User: What is the target, and what is its binding site like?

Advisor: It is a bacterial ribosomal protein S18-alanine N-acetyltransferase. The site spans strands, helices and loops, mixing aromatic and methionine side chains with charged, mostly acidic ones.

User: Here is the target sequence: MRLTDLPAVYAIELASFTTPWPPHAYRSELETNRMATYLVVRAADELVGYAGMWVMVDEAHITTFAVHPAWRRRRVGERLLLALLDLALERRAREATLEVRLSNLPARRLYEKYGFRPVGIRPNYYSDDREDALIMTTETLDSARMAERIERLRAELATLQAHGTAGSQPVRAGDEPDRPRDQPHPPGAGPGP

The starting design is a 63-residue minibinder: MSYRFKLFLNALKRFIEKYSEYMRKRGRDSVDYSITVTVDSEGYVHLTLTLDGEVYNTIVEKV

Structure prediction before any mutation:
């Protein structure tokens, strides 16, 4: 995600959330937050989704995740989540965690498919309606079971892409090279804070 | 408190927990930390974590 992406990101934000982040939120995360990483996904030149996480020692906390409403049910969310988990592993996260509305069954099913499991509830978490948040966390990301799950799901997505879904183009995980350059640790996970 | 404020505050608390565990495995039983909430001259609300002298800052909202 780059600063030039923010108009398109904010358009998806307003279309996706009843409690959108404030206009300067994403800029702040990109410019000042040393823990944060944000990805975009494109269909050709169109930004169709984005996600972000904080990597803190060995834990990736997914802070936001959205797909453009017109691109839902095209596995954009699966491609984006797969890219986040790959990047979390590259940054030496052993677990990924998130909060999701109890009522958001499509999002919960997506996360469960990728190895997230319910681990708790935050009561009255969402400001608009006081809905509870479900806390979901993966097992150890580098476990044999998790690696087998991810490899199976990657192969499934590659098969669908190779058959060329009508009106779709290959989706990329971000604007940067297919993989970030190797860094030993996220800034927050260095030999000291 | 806003949803974004709760999200980021909980994430920073988790960071302290994970860092303390990491340092305990390296022979340290405690870590120095503080979380502060400040409002800057432009009205932005900051969450700042100081963790063993390292500073992590995020902007959560505007007043």
């Amino acid at each position: 995600m780059r600063l030039t992406d923010l108009p398109a990101v904010y358009a998806i934000e307003l279309a996706s959330f009843t409690t959108p982040w404030p206009p300067h939120a994403y800029r702040s995360e990109l410019e000042t937050n040393r823990m944060a990483t944000y990805l975009v996904v494109r269909a050709a030149d169109e930004l169709v989704g984005y996600a972000g996480m904080w990597v803190m020692v060995d834990e990736a906390h997914i802070t936001t995740f959205a797909v453009h409403p017109a691109w839902r049910r095209r596995r954009v969310g699966e491609r984006l989540l797969l890219a986040l988990l790959d990047l979390a592993l590259e940054r030496r996260a052993r677990e990924a965690t998130l909060e999701v509305r109890l009522s958001n069954l499509p999002a919960r099913r997506l996360y469960e498919k990728y190895g997230f499991r319910p681990v708790g509830i935050r009561p009255n978490y969402y400001s608009d309606d006081r809905e509870d948040a479900l806390i979901m966390t993966t097992e150890t990301l580098d476990s044999a079971r998790m690696a087998e799950r991810i490899e199976r799901l990657r192969a499934e997505l590659a098969t669908l892409q190779a058959h060329g879904t009508a009106g779709s183009q290959p989706v990329r995980a971000g604007d940067e090279p297919d993989r970030p350059r190797d860094q030993p640790h996220p800034p927050g996970a260095g030999p000291g804070p | 408190m806003s949803y974004r404020f709760k999200l980021f505050l909980n994430a920073l608390k988790r960071f302290i927990e994970k860092y303390s565990e990491y340092m305990r495995k390296r022979g340290r039983d405690s870590v120095d930390y503080s979380i502060t909430v400040t409002v800057d001259s432009e009205g932005y609300v900051h969450l700042t974590l100081t963790l063993d002298g390292e500073v992590y800052n995020t902007i959560v909202e505007k007043v």

How are its variants judged?

Advisor: Each is compared with the baseline, meaning the best design so far. All structures and binding outcomes are computed predictions, not measurements.

User: Would Asn57→Ser in the binder help or hurt the interaction with the target?

Advisor: It is predicted to hurt, so the baseline stays. Asn57, on the binder's third strand, only grazes target Thr32 and Asn33. The serine cannot be placed with confidence, so the contacts leave the decline unexplained.

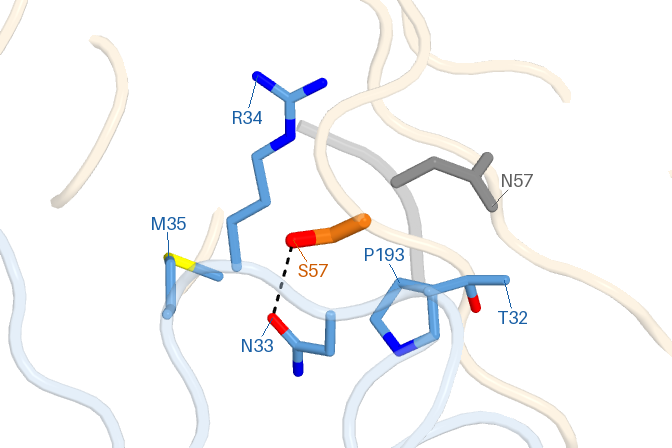
Asn57→Ser, with the old side chain gray, the new one orange, and target residues including Thr32, Asn33 and Arg34 blue. Only one of the repeated predictions is pictured each time, with dashes for its possible hydrogen bonds; the text counts only contacts that most of the models share.

User: How does Ala11→Leu affect how well the binder recognises the target?

Advisor: Predicted recognition improves, and this variant becomes the baseline. From the binder's first helix, both residues rest against target Trp54, Met56 and His61, but the larger leucine probably fills this mostly nonpolar patch better. The gain comes even though binder Lys6 loses its contacts with target Asn124 and Tyr125, and binder Leu7 its backbone hydrogen bond to that tyrosine.

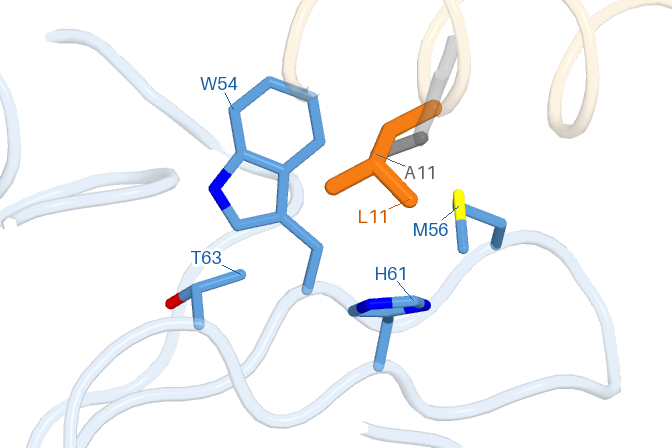
Ala11→Leu beside target Trp54, Met56, His61 and Thr63.

User: Classify binding after Thr58→Val as increased, decreased or unchanged.

Advisor: Greatly increased, in the prediction, so Val58 joins Leu11 in the baseline. Thr58, on the binder's third strand, hydrogen-bonds to target Glu29 and lies against target Trp54. Valine replaces the hydroxyl with a methyl, giving up the bond but keeping the tryptophan contact, which suggests that a fully nonpolar group suits this spot.

Distant changes may contribute too. Binder Met1 gains a backbone hydrogen bond to target Ser127, binder Arg4 forms a salt bridge with target Glu13, and binder Lys6 regains its bond to the backbone of target Asn124.

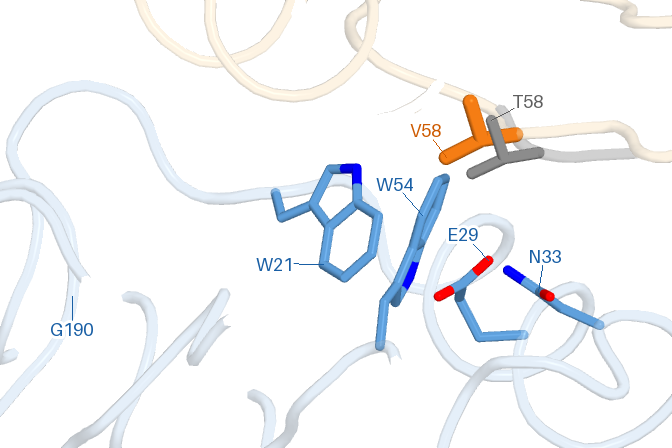
Thr58→Val with target Trp21, Glu29, Asn33 and Trp54.

User: Would Leu7→Tyr help or hurt?

Advisor: It is predicted to hurt badly, and Leu7 stays. This binder helix residue lightly brushes target His61, Thr63, Glu99, Tyr125 and Pro191. Tyrosine presses more closely against Glu99 and Tyr125, but binder Met1 and Lys6 lose their hydrogen bonds to the target loop running from Asn124 to Ser127. The bulkier ring may nudge the helix away from that loop.

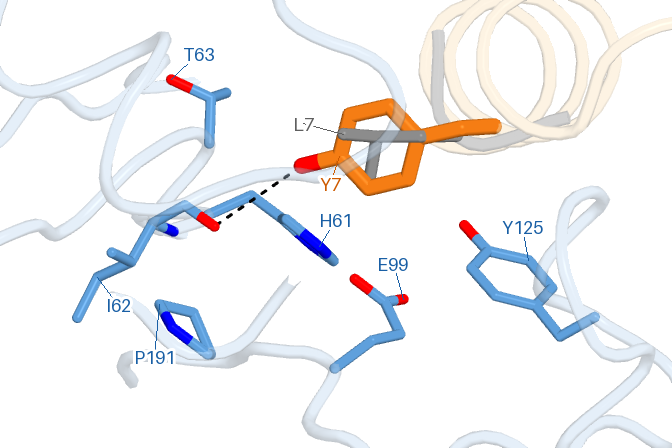
Leu7→Tyr among target His61, Thr63, Glu99, Tyr125 and Pro191.

User: I wonder what Lys6→Phe does to recognition.

Advisor: Modelled recognition suffers, so the edit is dropped. Lys6, in the binder helix, lies along target Tyr125 and hydrogen-bonds to the backbone of that residue and of Asn124. Phenylalanine's ring cannot donate such bonds and finds no lasting contact. The links from binder Met1 to target Ser127 and from binder Arg4 to target Glu13 also disappear.

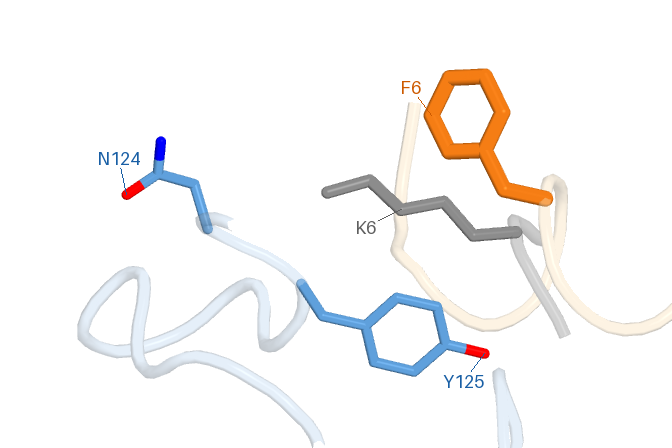
Lys6→Phe beside target Asn124 and Tyr125.

User: Is binding increased, decreased or unchanged with Lys6→Thr?

Advisor: Essentially unchanged, by the computation, and the baseline keeps lysine. Threonine gives up the hydrogen bonds to the target backbone but still leans on target Tyr125, so that contact may matter more than the bonds. Other shifts could also compensate: although binder Met1 loses its bond to target Ser127, binder Tyr3 meets target Gly188 and binder Val60 gains a backbone hydrogen bond to target Trp21.

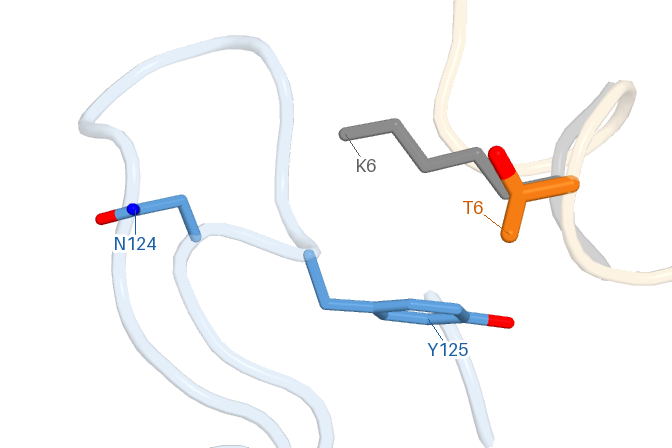
Lys6→Thr beside target Asn124 and Tyr125.

User: Would Leu12→Phe help or hurt the interaction?

Advisor: Neither, really, according to the prediction, so Leu12 remains. Either side chain reaches from the binder helix to target Trp54, and the variant adds a backbone hydrogen bond from binder Val60 to target Trp21. There seems to be room for a ring, but no clear reward for it.

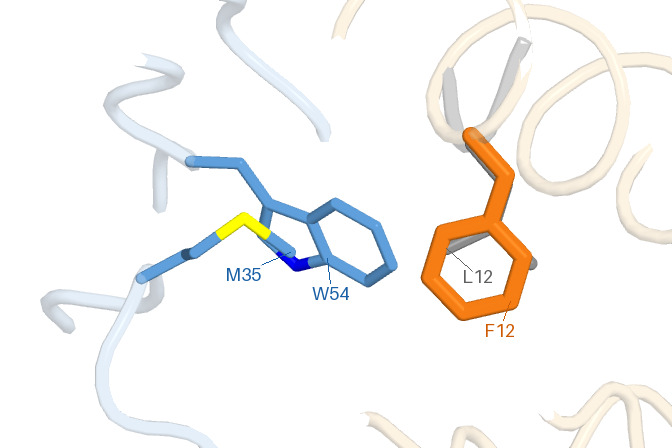
Leu12→Phe with target Met35 and Trp54.

User: What is the effect of Glu54→Asp on recognition?

Advisor: Predicted recognition looks essentially the same, and the baseline stands. Both acids, on the binder's third strand, form a salt bridge with target Arg34, whose flexible side chain probably accommodates the shorter reach. Binder Tyr3 picks up contacts with target Gly188 and Ala189 without evident benefit.

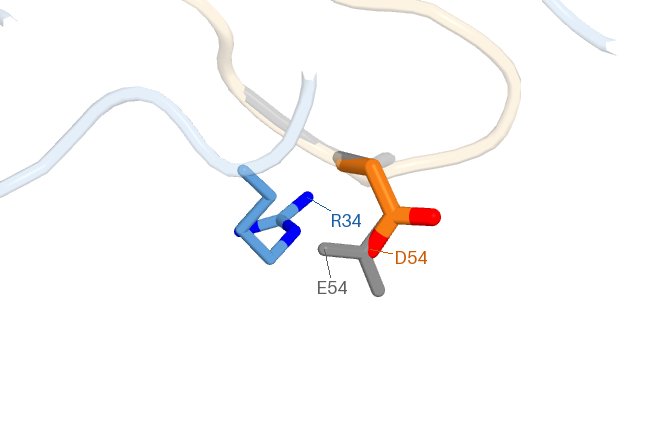
Glu54→Asp with target Arg34.

User: How would you classify the effect of Arg4→Asn on binding?

Advisor: Computed binding is decreased, so arginine stays. From the binder helix, Arg4 forms a salt bridge with target Glu13, hydrogen-bonds to the backbone of target Thr19 and lies against target Trp21. Short, neutral asparagine only skims target Pro20, Trp21 and Pro22, suggesting that length and charge are useful here. Binder Lys6 also loses its bond to target Tyr125, and binder Phe8 its contact with target Thr63.

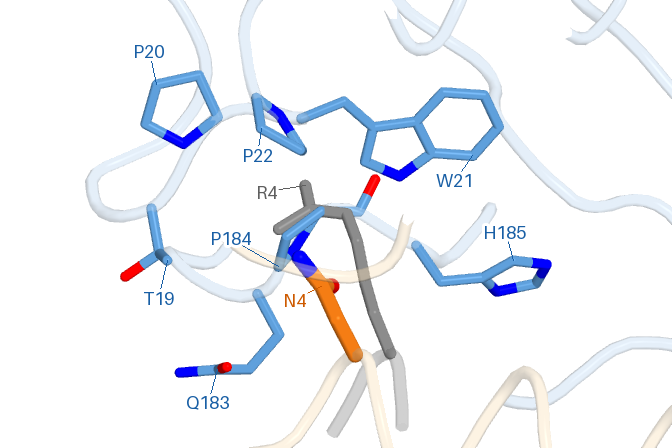
Arg4→Asn near target Thr19, Pro20, Trp21 and Pro22.

User: Does Lys6→Asp help or hurt?

Advisor: It is expected to hurt and is not kept. Aspartate loses lysine's hold on target Asn124 and Tyr125 and settles on no other partner, though binder Tyr3 gains contact with target His185. Like phenylalanine, and unlike the tolerated threonine, it leaves Tyr125, which supports the idea that this contact counts.

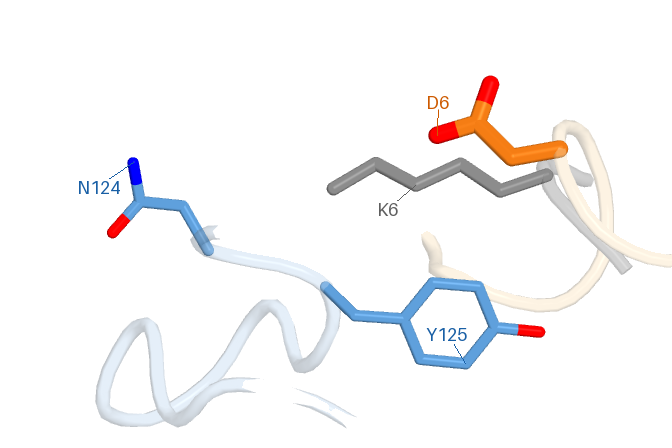
Lys6→Asp beside target Asn124 and Tyr125.

User: Help me understand how Ser2→Gln affects recognition.

Advisor: Recognition suffers in the model, so Ser2 stays. This binder loop residue has only glancing contact with target Ser127, and glutamine is similarly tentative with target Thr19 and Ser127. The local contacts explain little. Farther away, binder Ile59 trades its backbone hydrogen bond to target Trp21 for contact with target Pro22, which may be a poor exchange.

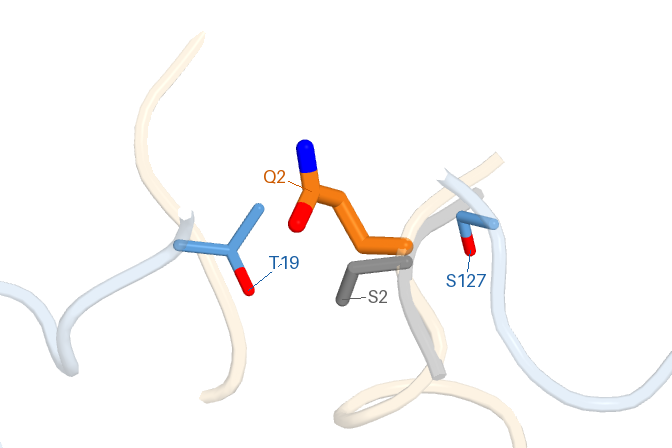
Ser2→Gln with target Thr19 and Ser127.

User: Classify the effect of Phe8→His on binding.

Advisor: Predicted binding is sharply decreased, and the baseline holds. Phe8, in the binder helix, nestles among target Trp21, Trp54 and Thr63, while histidine retains only Trp54. Its smaller, more polar ring is probably a poor match for the tryptophans. Binder Arg4 also loses its links to target Glu13 and Thr19, and binder Lys6 no longer lies against target Tyr125. A backbone hydrogen bond gained between binder Val55 and target Arg34 does not make up the difference.

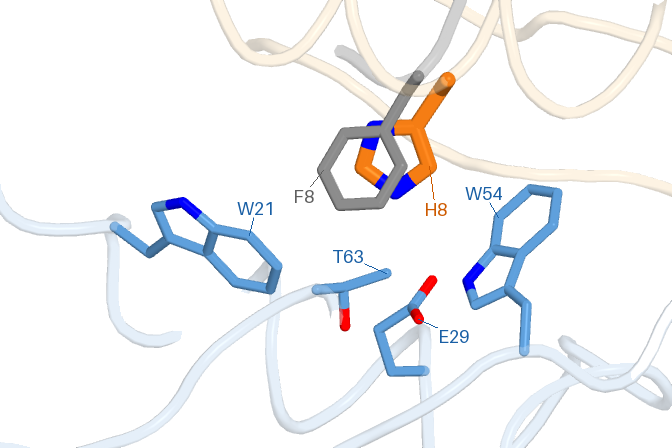
Phe8→His among target Trp21, Glu29, Trp54 and Thr63.

User: Would Leu12→Met help or hurt?

Advisor: Hurt, the prediction says, so leucine is retained. Both residues touch target Trp54, so that contact does not explain the result. Binder Met1 and Tyr3 lose their backbone hydrogen bonds to target Ser127, and binder Tyr56 parts from target Arg34. Flexible methionine may brace the interface less well than leucine or phenylalanine.

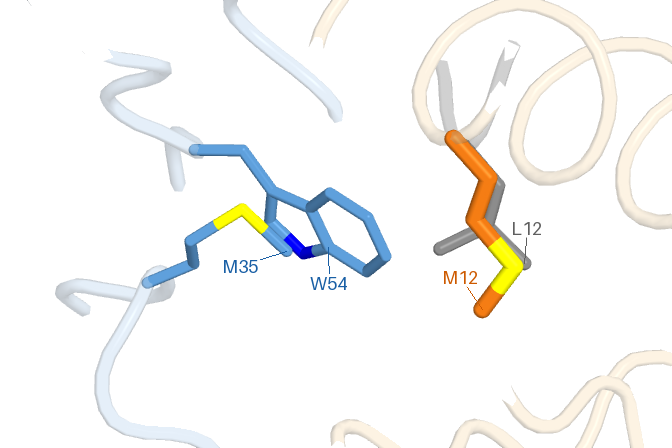
Leu12→Met with target Met35 and Trp54.

User: I wonder how Ile59→Arg changes recognition.

Advisor: Recognition is predicted to suffer, and the edit is set aside. Ile59, on the binder's third strand, sits against His24, Ala25 and Ser28 of a target helix and makes a backbone hydrogen bond to target Trp21. Arginine keeps only Ser28, perhaps because a long, charged chain fits that surface poorly. Contacts appear elsewhere, including a salt bridge from binder Arg14 to target Glu95, but binder Met1 and Arg4 lose their polar links to the target.

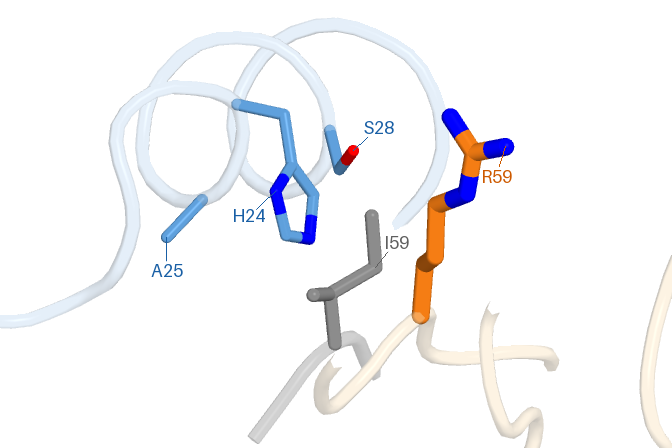
Ile59→Arg beside target His24, Ala25 and Ser28.

User: Does Ile59→Leu leave binding increased, decreased or unchanged?

Advisor: Greatly decreased, as modelled, so Ile59 stays. Leucine still meets target Ala25 and Ser28 but loses target His24 and the backbone bond to target Trp21. Binder Arg4 also loses its salt bridge, and binder Lys6 its close fit against target Tyr125. Isoleucine branches next to the backbone, which favors strands and may hold this one in position. Neither replacement has that shape, though the contacts do not explain why leucine costs so much.

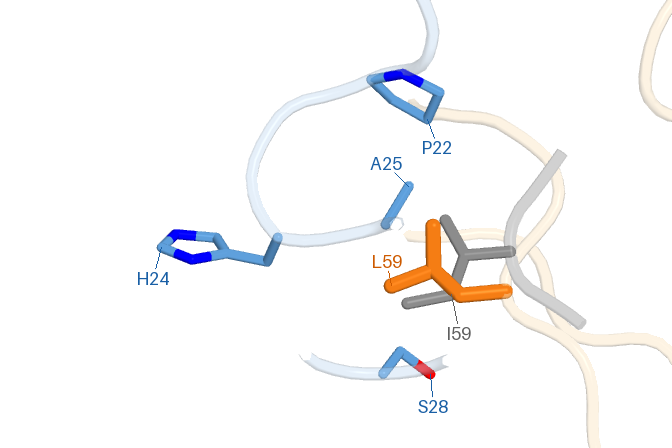
Ile59→Leu beside target Pro22, His24, Ala25 and Ser28.

User: Which design is best overall?

Advisor: The one carrying Ala11→Leu + Thr58→Val. It is predicted to bind far better than the start, and its interface is modelled with confidence.

Its sequence is: MSYRFKLFLNLLKRFIEKYSEYMRKRGRDSVDYSITVTVDSEGYVHLTLTLDGEVYNVIVEKV

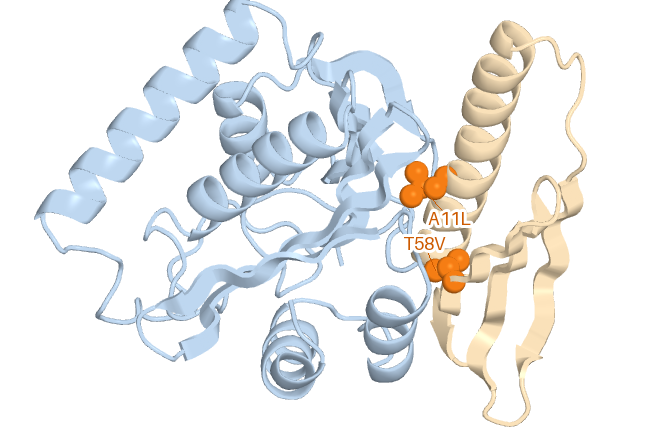
The final complex, with the target pale blue, the binder pale orange, and binder Leu11 and Val58 as orange spheres.

User: What does this target want from a binder?

Advisor: The predictions favor a nonpolar cluster around target Trp54. The binder supplies phenylalanine at 8, leucine at 11, leucine or phenylalanine at 12, and valine at 58, with isoleucine at 59 against the neighboring target helix. Around that core, they favor binder Arg4 reaching target Glu13 and Trp21, and lysine or threonine at binder position 6 touching target Tyr125. Either acid at binder position 54 pairs with target Arg34.

Other modelled contacts go untested by these edits. Binder Arg14 and Lys18 pair with target Glu59 and Asp58, while binder Tyr3, Phe15, Tyr22, Tyr44 and Tyr56 add aromatic contacts.

On the binder, the predictions argue most strongly against tyrosine at 7, histidine at 8 and leucine at 59. They also disfavor glutamine at 2, asparagine at 4, phenylalanine or aspartate at 6, methionine at 12, serine at 57 and arginine at 59. Nonpolar side chains appear to pay off where their shape fits, so even a conservative swap deserves checking.